Interviewer: What chemical problem does this site pose?

Designer: It is a mixed surface. Helix faces offer greasy isoleucines and leucines, but lysines fringe them, and nearby loops carry acidic residues and exposed backbone. A binder has to bury oil without stranding charge. The target is an anti-sigma factor antagonist from Peptoniphilaceae, and the binder is a nanobody, numbered sequentially along its chain. Both the structures and the verdicts on binding are computed from models of the two proteins together; nothing here is measured.

Interviewer: Here are the two chains we begin with.
Target sequence: MSFQIARQYDEDENLLVLKPKGELDITSTPDFKRVGEREYEKYKTDILINAEDLIYMDSTGLGAFIYLLKLCKDDNKKIKIINMKKSIRKLFTITQLDNLFIFEGEENE
Starting nanobody: QVQLQESGGGLVQAGDSLRLSCTTSGSTRSPSWLGWFRQAPGEEREFGASIYGDDLTLYADSVKGRFTISRDNAKNTVYLQMNSLKAEDTAVYYCAALYASPRPRGEPSMYWGQGTQVTVSS
How does the nanobody sit at first?

Designer: In the model, its CDR2 lies along the target's Ile66, Tyr67 and Lys70, with Asp61 just beyond it pairing with the target's Lys73. CDR1 and CDR3 cover the target's Ser59, Leu91, Ile94 and Thr95.

Interviewer: Start in CDR3, with asparagine in place of Pro108. What does the proline touch?

Designer: It rests against the target's Leu91. The asparagine design is predicted to bind about equally well, so the parent sequence stays as it is. Asn108 makes no steady contact with the target. Perhaps the proline's single greasy contact is worth little here.

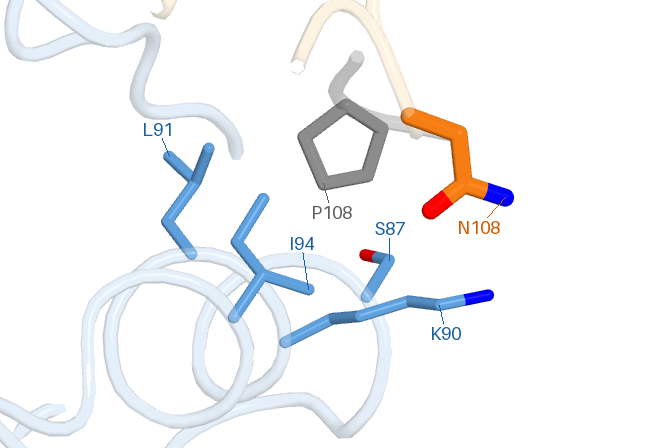
Asparagine in place of Pro108, with the old side chain gray, the new one orange and the target's Ser87, Lys90, Leu91 and Ile94 blue. Here and below, any dashes link polar atoms that lie close in one sampled model; a bond that most other predictions lack is treated as absent in the text.

Interviewer: Next, glycine in place of Leu98, also in CDR3.

Designer: Leu98 lies against the target's Ser59. Without its side chain, the design is a poorer predicted binder, and the leucine stays. Gly98 only grazes Ser59, and CDR2 shifts too: Leu56 loses Ile66, and Tyr52 loses its hydrogen bond to the backbone of Thr60. The likely reason is simply the missing greasy bulk.

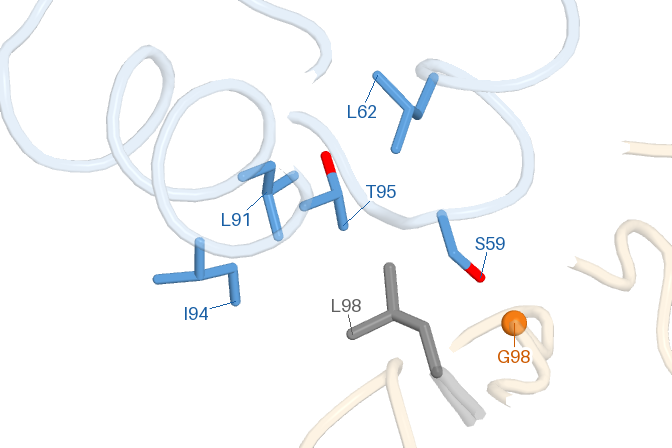
Glycine in place of Leu98, near the target's Ser59, Leu62, Leu91, Ile94 and Thr95.

Interviewer: Then arginine in place of Ala100, two positions along. What is the alanine doing?

Designer: Its backbone hydrogen-bonds to the target's Ser59. The calculation favors the arginine design, which becomes the parent sequence. The contacts don't make the gain obvious: that backbone bond goes, and Arg100 touches Ser59 and Thr60 only lightly. Elsewhere, Phe47 now meets the target's Leu100. A long polar side chain may simply suit this loop-edged area better than a small one.

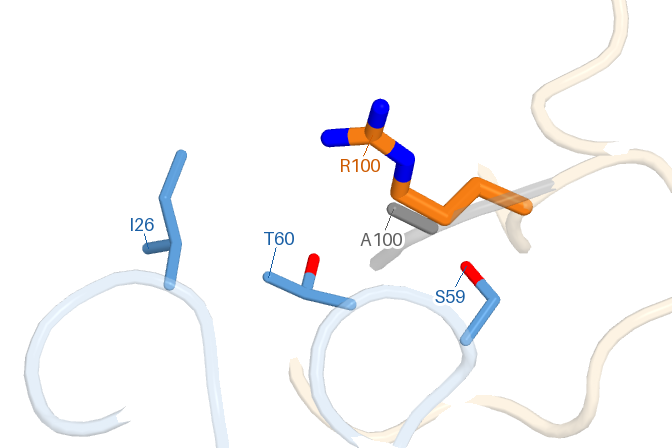
Arginine in place of Ala100, near the target's Ile26, Ser59 and Thr60.

Interviewer: Over to CDR2: methionine in place of Leu56.

Designer: In the parent sequence, Leu56 touches the target's Ile66, Tyr67 and Lys70. The methionine design is predicted to bind far worse, so leucine is kept. Met56 still reaches Ile66 and Tyr67 and adds Gly63, losing only Lys70. That doesn't account for so large a drop; a floppier side chain may fill the spot less well.

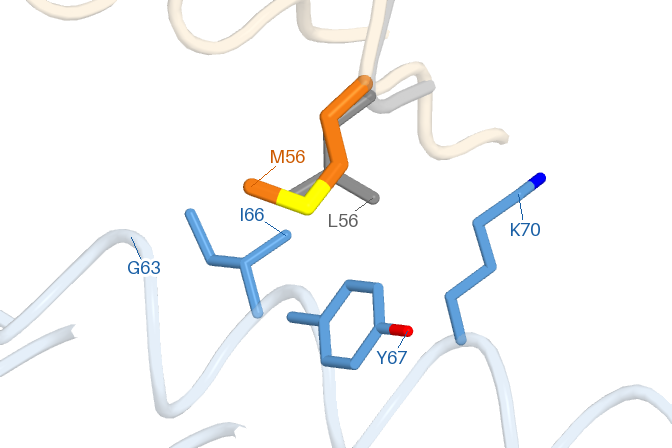
Methionine in place of Leu56, near the target's Gly63, Ile66, Tyr67 and Lys70.

Interviewer: Back to position 100, now with glutamine in place of Arg100. Does the charge matter?

Designer: Arg100 has only those light touches on Ser59 and Thr60. With glutamine, predicted binding is about level, and the arginine stays. Gln100 rests against the target's Asp58 and hydrogen-bonds to Ser59, through both its side chain and its backbone. At this stage, then, a long polar side chain seems to serve with or without a charge.

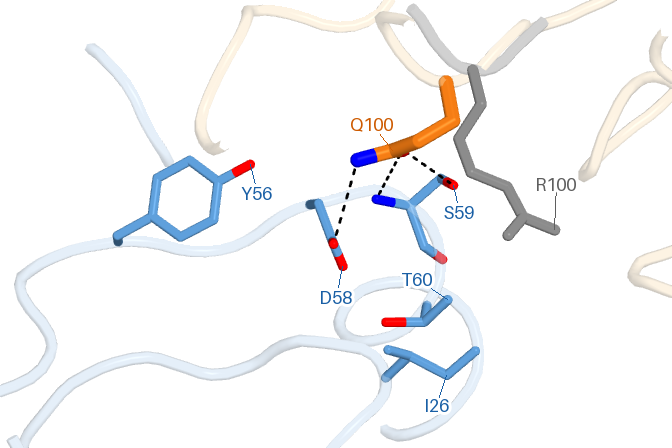
Glutamine in place of Arg100, near the target's Ile26, Tyr56, Asp58, Ser59 and Thr60.

Interviewer: And isoleucine in place of Leu56, which is just as greasy?

Designer: Leu56 has the same three neighbors as before: Ile66, Tyr67 and Lys70. The calculation disfavors isoleucine, and leucine remains. Ile56 keeps only Tyr67, while Tyr52 loses its contact with Ser59. Both side chains are equally oily, so shape is the likelier reason, isoleucine being branched closer to the backbone.

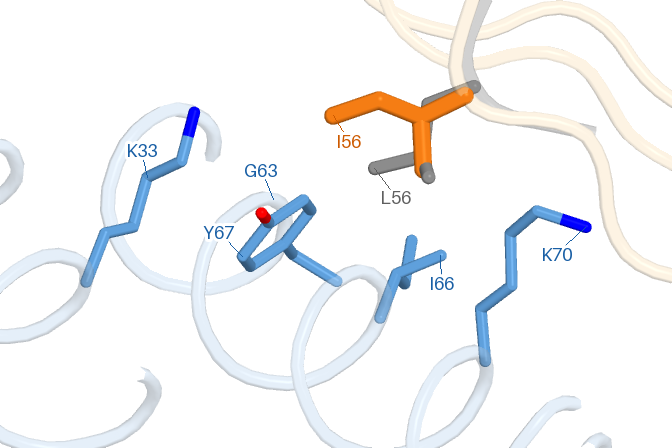
Isoleucine in place of Leu56, near the target's Lys33, Gly63, Ile66, Tyr67 and Lys70.

Interviewer: Now CDR1, with aspartate in place of Ser32.

Designer: Ser32 hydrogen-bonds to the target's Ser59. The aspartate design is a better predicted binder, and it becomes the parent sequence. Asp32 keeps the hydrogen bond and also lies against Ser59, while Gly106 gains a backbone bond to Tyr56. A somewhat larger, charged partner for the serine hydroxyl is a plausible reason.

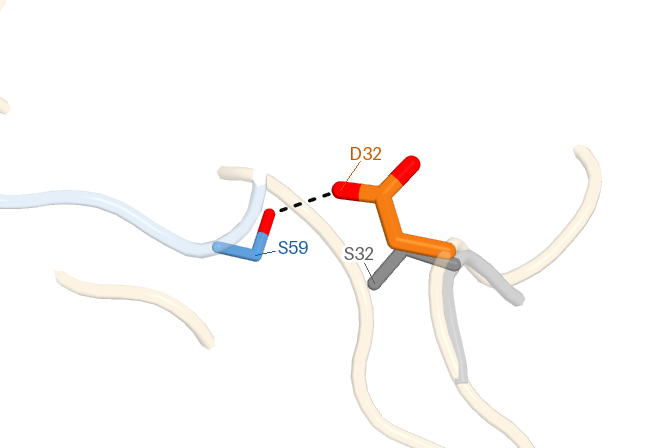
Aspartate in place of Ser32, beside the target's Ser59.

Interviewer: What about arginine in place of Ser101, next to Arg100?

Designer: Ser101 has no steady contact with the target. This design is predicted to bind worse, so the serine returns. Arg101 merely brushes Tyr56. Arg103 does gain a salt bridge with the target's Glu23, but Gly106 loses its bond to Tyr56. The contacts don't settle the matter; one more positive charge in an arginine-rich loop may be a burden.

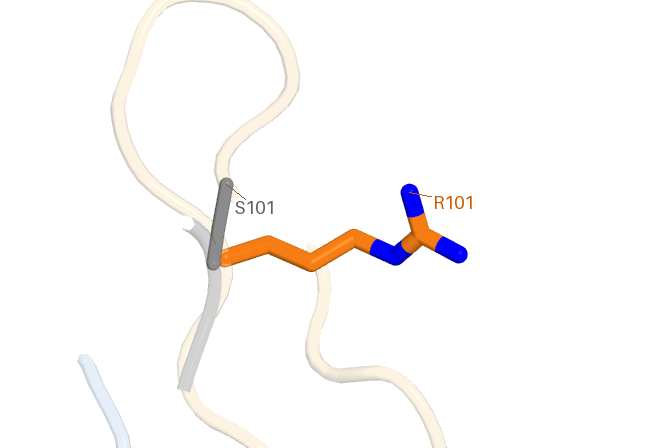
Arginine in place of Ser101, with no target residue close enough to be drawn.

Interviewer: Lysine in place of Ser109, further along the same loop?

Designer: Ser109 has no steady contact either. The lysine design comes out roughly even with the parent sequence, which is left unchanged. Lys109 finds no steady partner. Around it, Glu107 pairs with the target's Lys90, but Tyr52 loses its contacts with Ser59. The side chain probably points away from the interface, which would explain the tolerance.

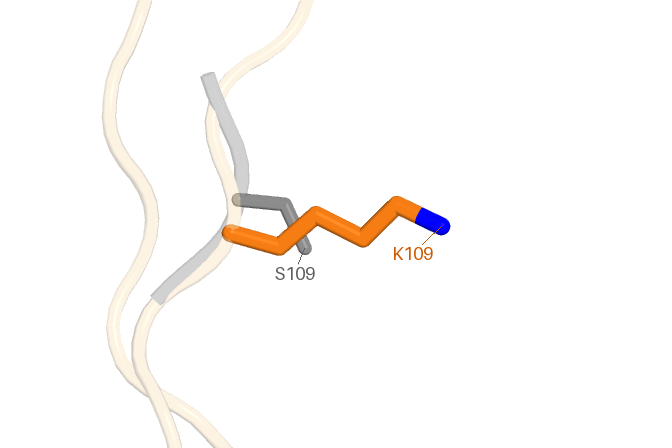
Lysine in place of Ser109, with no target residue close enough to be drawn.

Interviewer: Let's return to position 98, with tyrosine in place of Leu98. More surface, more contact?

Designer: Leu98 lies against Ser59. More contact, yes: Tyr98 touches Ser59, Ile94 and Thr95. Even so, the design is predicted to bind far worse, and leucine stays. Trp33 and Phe37 both lose Thr95, and Gly106 loses Tyr56. The larger ring probably crowds its neighbors.

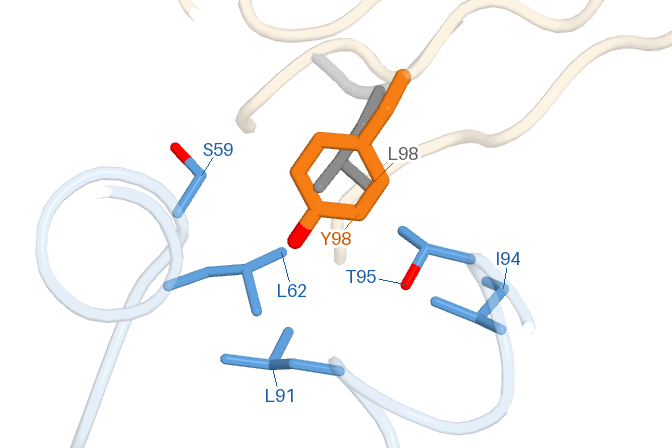
Tyrosine in place of Leu98, near the target's Ser59, Leu62, Leu91, Ile94 and Thr95.

Interviewer: Now three CDR3 changes at once: arginine in place of Ser101, aspartate in place of Pro108 and alanine in place of Met110.

Designer: Beforehand, Ser101 touches nothing steadily, Pro108 rests against Leu91, and Met110 covers Ile94 and Thr95. The triple change is strongly favored by the calculation, and all three carry forward. Asp108 meets Asp58 and Leu91, and its side chain hydrogen-bonds to the backbone of Ser59. Ala110 keeps Ile94, and Arg101 still has no steady contact. Meanwhile Arg100 forms a salt bridge with Asp58, and Leu98 reaches Thr95. The new polar contacts may help, but this design can't divide the credit among the three.

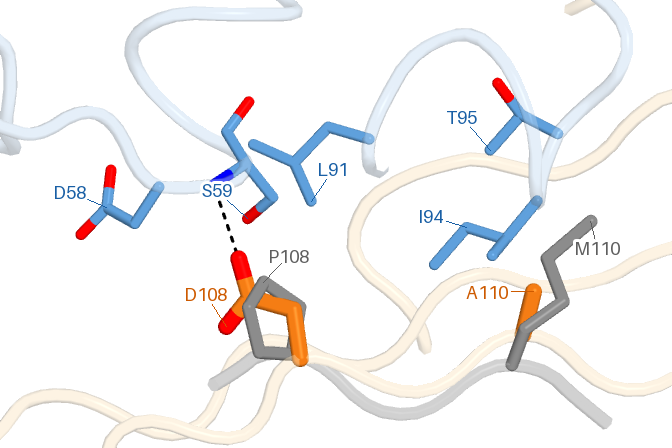
Aspartate in place of Pro108 and alanine in place of Met110, from the design that also has arginine in place of Ser101, near the target's Asp58, Ser59, Leu91, Ile94 and Thr95.

Interviewer: Another triple: isoleucine in place of Leu56, glutamate in place of Thr57 and isoleucine in place of Ala110.

Designer: Leu56 touches Ile66 and Tyr67. Thr57 hydrogen-bonds to the target's Lys70 through both backbone and side chain, and Ala110 sits on Ile94. Together the changes make a far poorer predicted binder, and none is kept. Ile56 loses Ile66, Glu57 keeps only the backbone bond, and Ile110 adds Thr95. Asp32 also loses Ser59. The blame can't be split, though isoleucine at 56 also does worse by itself.

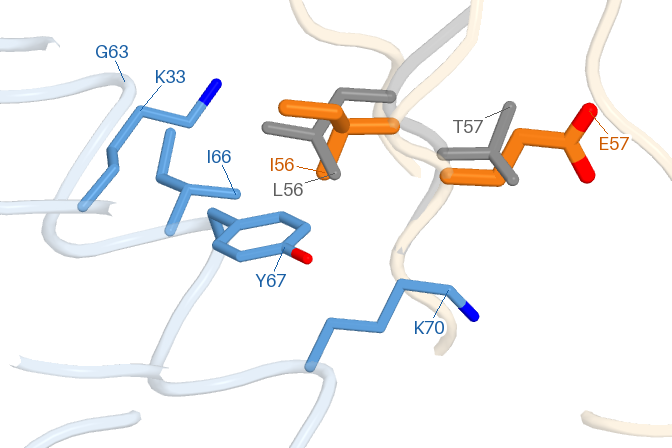
Isoleucine in place of Leu56 and glutamate in place of Thr57, from the design that also has isoleucine in place of Ala110, near the target's Lys33, Gly63, Ile66, Tyr67 and Lys70.

Interviewer: Take position 57 alone, then: methionine in place of Thr57.

Designer: That puts both hydrogen bonds to Lys70 at stake. Yet the design is predicted to bind about as well as the parent sequence, which stands. Met57 just skims Lys70. Those bonds, at a probably exposed lysine, may contribute little.

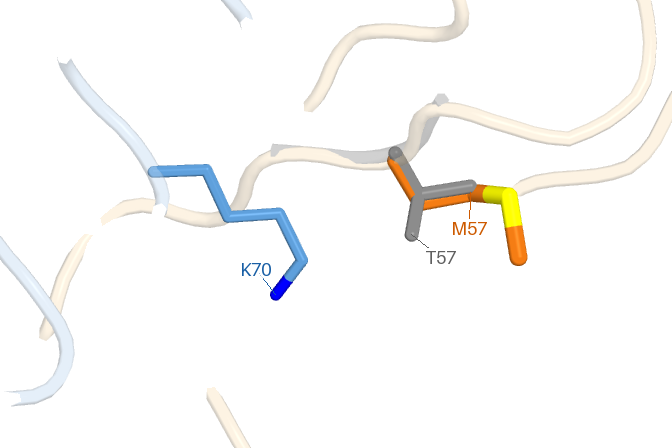
Methionine in place of Thr57, beside the target's Lys70.

Interviewer: Position 98 once more, with glutamine in place of Leu98.

Designer: Leu98 now lies against both Ser59 and Thr95. Glutamine is strongly disfavored by the calculation, so leucine holds its place. Gln98 touches the same two residues, so a contact list alone misses the difference. The likely reason is polarity: an amide gains less than a greasy side chain from being buried.

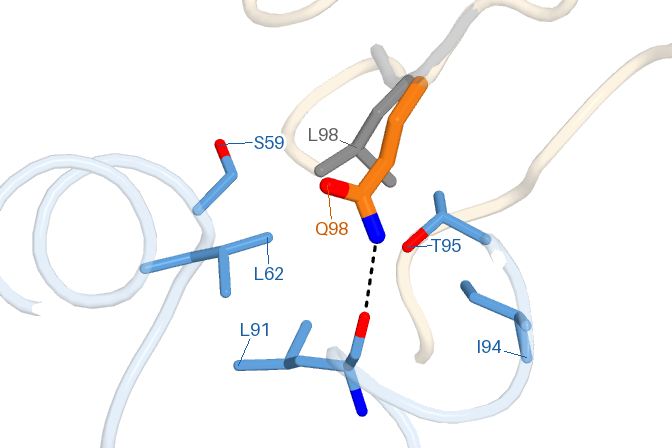
Glutamine in place of Leu98, near the target's Ser59, Leu62, Leu91, Ile94 and Thr95.

Interviewer: And alanine in place of Arg100, in this newer parent sequence?

Designer: Arg100 now has its salt bridge with Asp58 and lies against Thr60. The alanine design is predicted to bind far worse, and arginine stays. Ala100 touches only Ser59. Losing both the reach and the charge opposite Asp58 is the natural explanation.

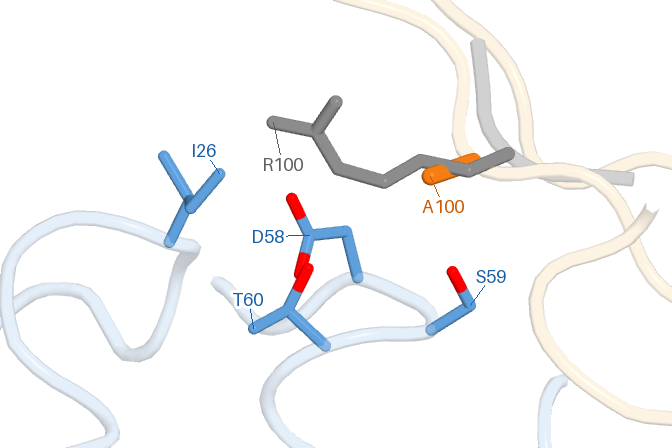
Alanine in place of Arg100, near the target's Ile26, Asp58, Ser59 and Thr60.

Interviewer: Phenylalanine in place of Ala110, facing that greasy patch?

Designer: Ala110 sits on Ile94. With phenylalanine the design is a much poorer predicted binder, and alanine is retained. Phe110 covers Ile94 and Thr95, but Trp33 loses Leu97 and Leu98 loses Thr95. The ring is probably too big for the space.

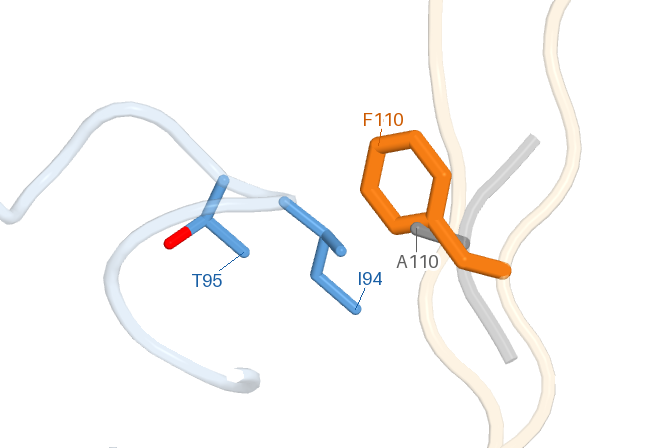
Phenylalanine in place of Ala110, near the target's Ile94 and Thr95.

Interviewer: Something smaller, then: threonine in place of Ala110.

Designer: The alanine's one contact, again, is Ile94. Threonine is predicted to bind far worse too, so alanine remains. Thr110 keeps Ile94 and even hydrogen-bonds to its backbone, but Trp112 loses its own bond to that backbone, along with its contact with Thr95. Even modest extra bulk may disturb the neighbors.

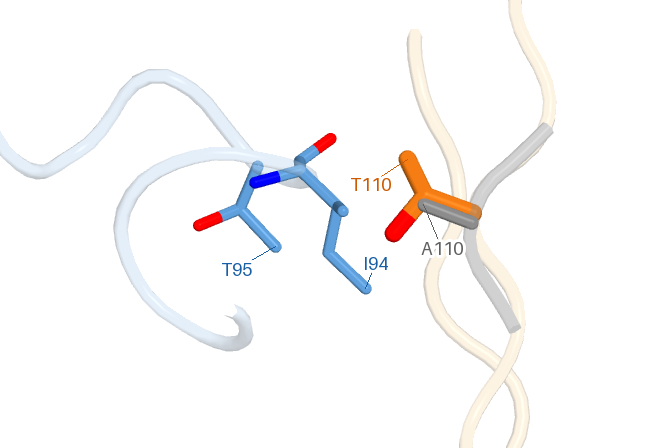
Threonine in place of Ala110, near the target's Ile94 and Thr95.

Interviewer: Last, threonine in place of Asp108.

Designer: Asp108 touches Asp58 and Leu91 and hydrogen-bonds to the backbone of Ser59. The calculation heavily disfavors threonine, and aspartate stays. Thr108 keeps only Leu91, and Trp112 again loses Ile94 and Thr95. The shorter reach to Ser59 and the missing charge are the likely reasons.

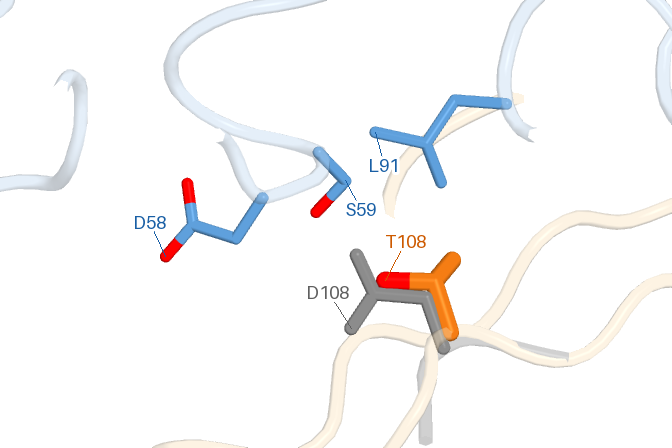
Threonine in place of Asp108, near the target's Asp58, Ser59 and Leu91.

Interviewer: So which design stands at the end?

Designer: The one carrying Asp32, Arg100, Arg101, Asp108 and Ala110. It is a far better predicted binder than the starting nanobody, though whether it binds in reality is unknown.
Final nanobody: QVQLQESGGGLVQAGDSLRLSCTTSGSTRSPDWLGWFRQAPGEEREFGASIYGDDLTLYADSVKGRFTISRDNAKNTVYLQMNSLKAEDTAVYYCAALYRRPRPRGEDSAYWGQGTQVTVSS

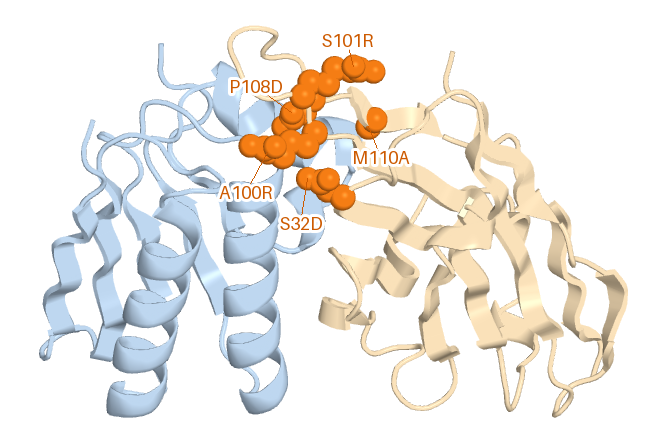
The whole final complex, with the target pale blue, the binder pale orange and the side chains that differ from the start shown as orange spheres.

Interviewer: What, then, does this target want from a binder?

Designer: The predictions favor leucine at two binder positions. Leu56 covers the target's Ile66 and Tyr67, and neither methionine nor isoleucine replaces it well. Leu98 sits by Ser59 and Thr95, where glycine is too little, tyrosine probably too much and glutamine too polar.

Around Ser59 and Asp58, they favor polar side chains with some reach. Aspartate beats serine at position 32. At position 100, arginine beats alanine in two different parent sequences, and glutamine matches it in the one where it is tried. At position 108, aspartate clearly beats threonine once the neighboring changes are in place, whereas proline and asparagine are about equal earlier on.

Near Ile94, position 110 seems to want something small. Phenylalanine and threonine both cost a great deal there, but alanine's advantage over the original methionine is seen only within a triple change. Arg101 stays in doubt: it does worse alone and better in company, with no steady contact either time.

Positions 57 and 109 look tolerant of single changes, so they are poor places to seek large gains. The main thing to avoid is judging a change by its own new contacts. Tyrosine at 98 and phenylalanine at 110 both touch more of the target, yet both are predicted to bind far worse, perhaps because their neighbors lose their places.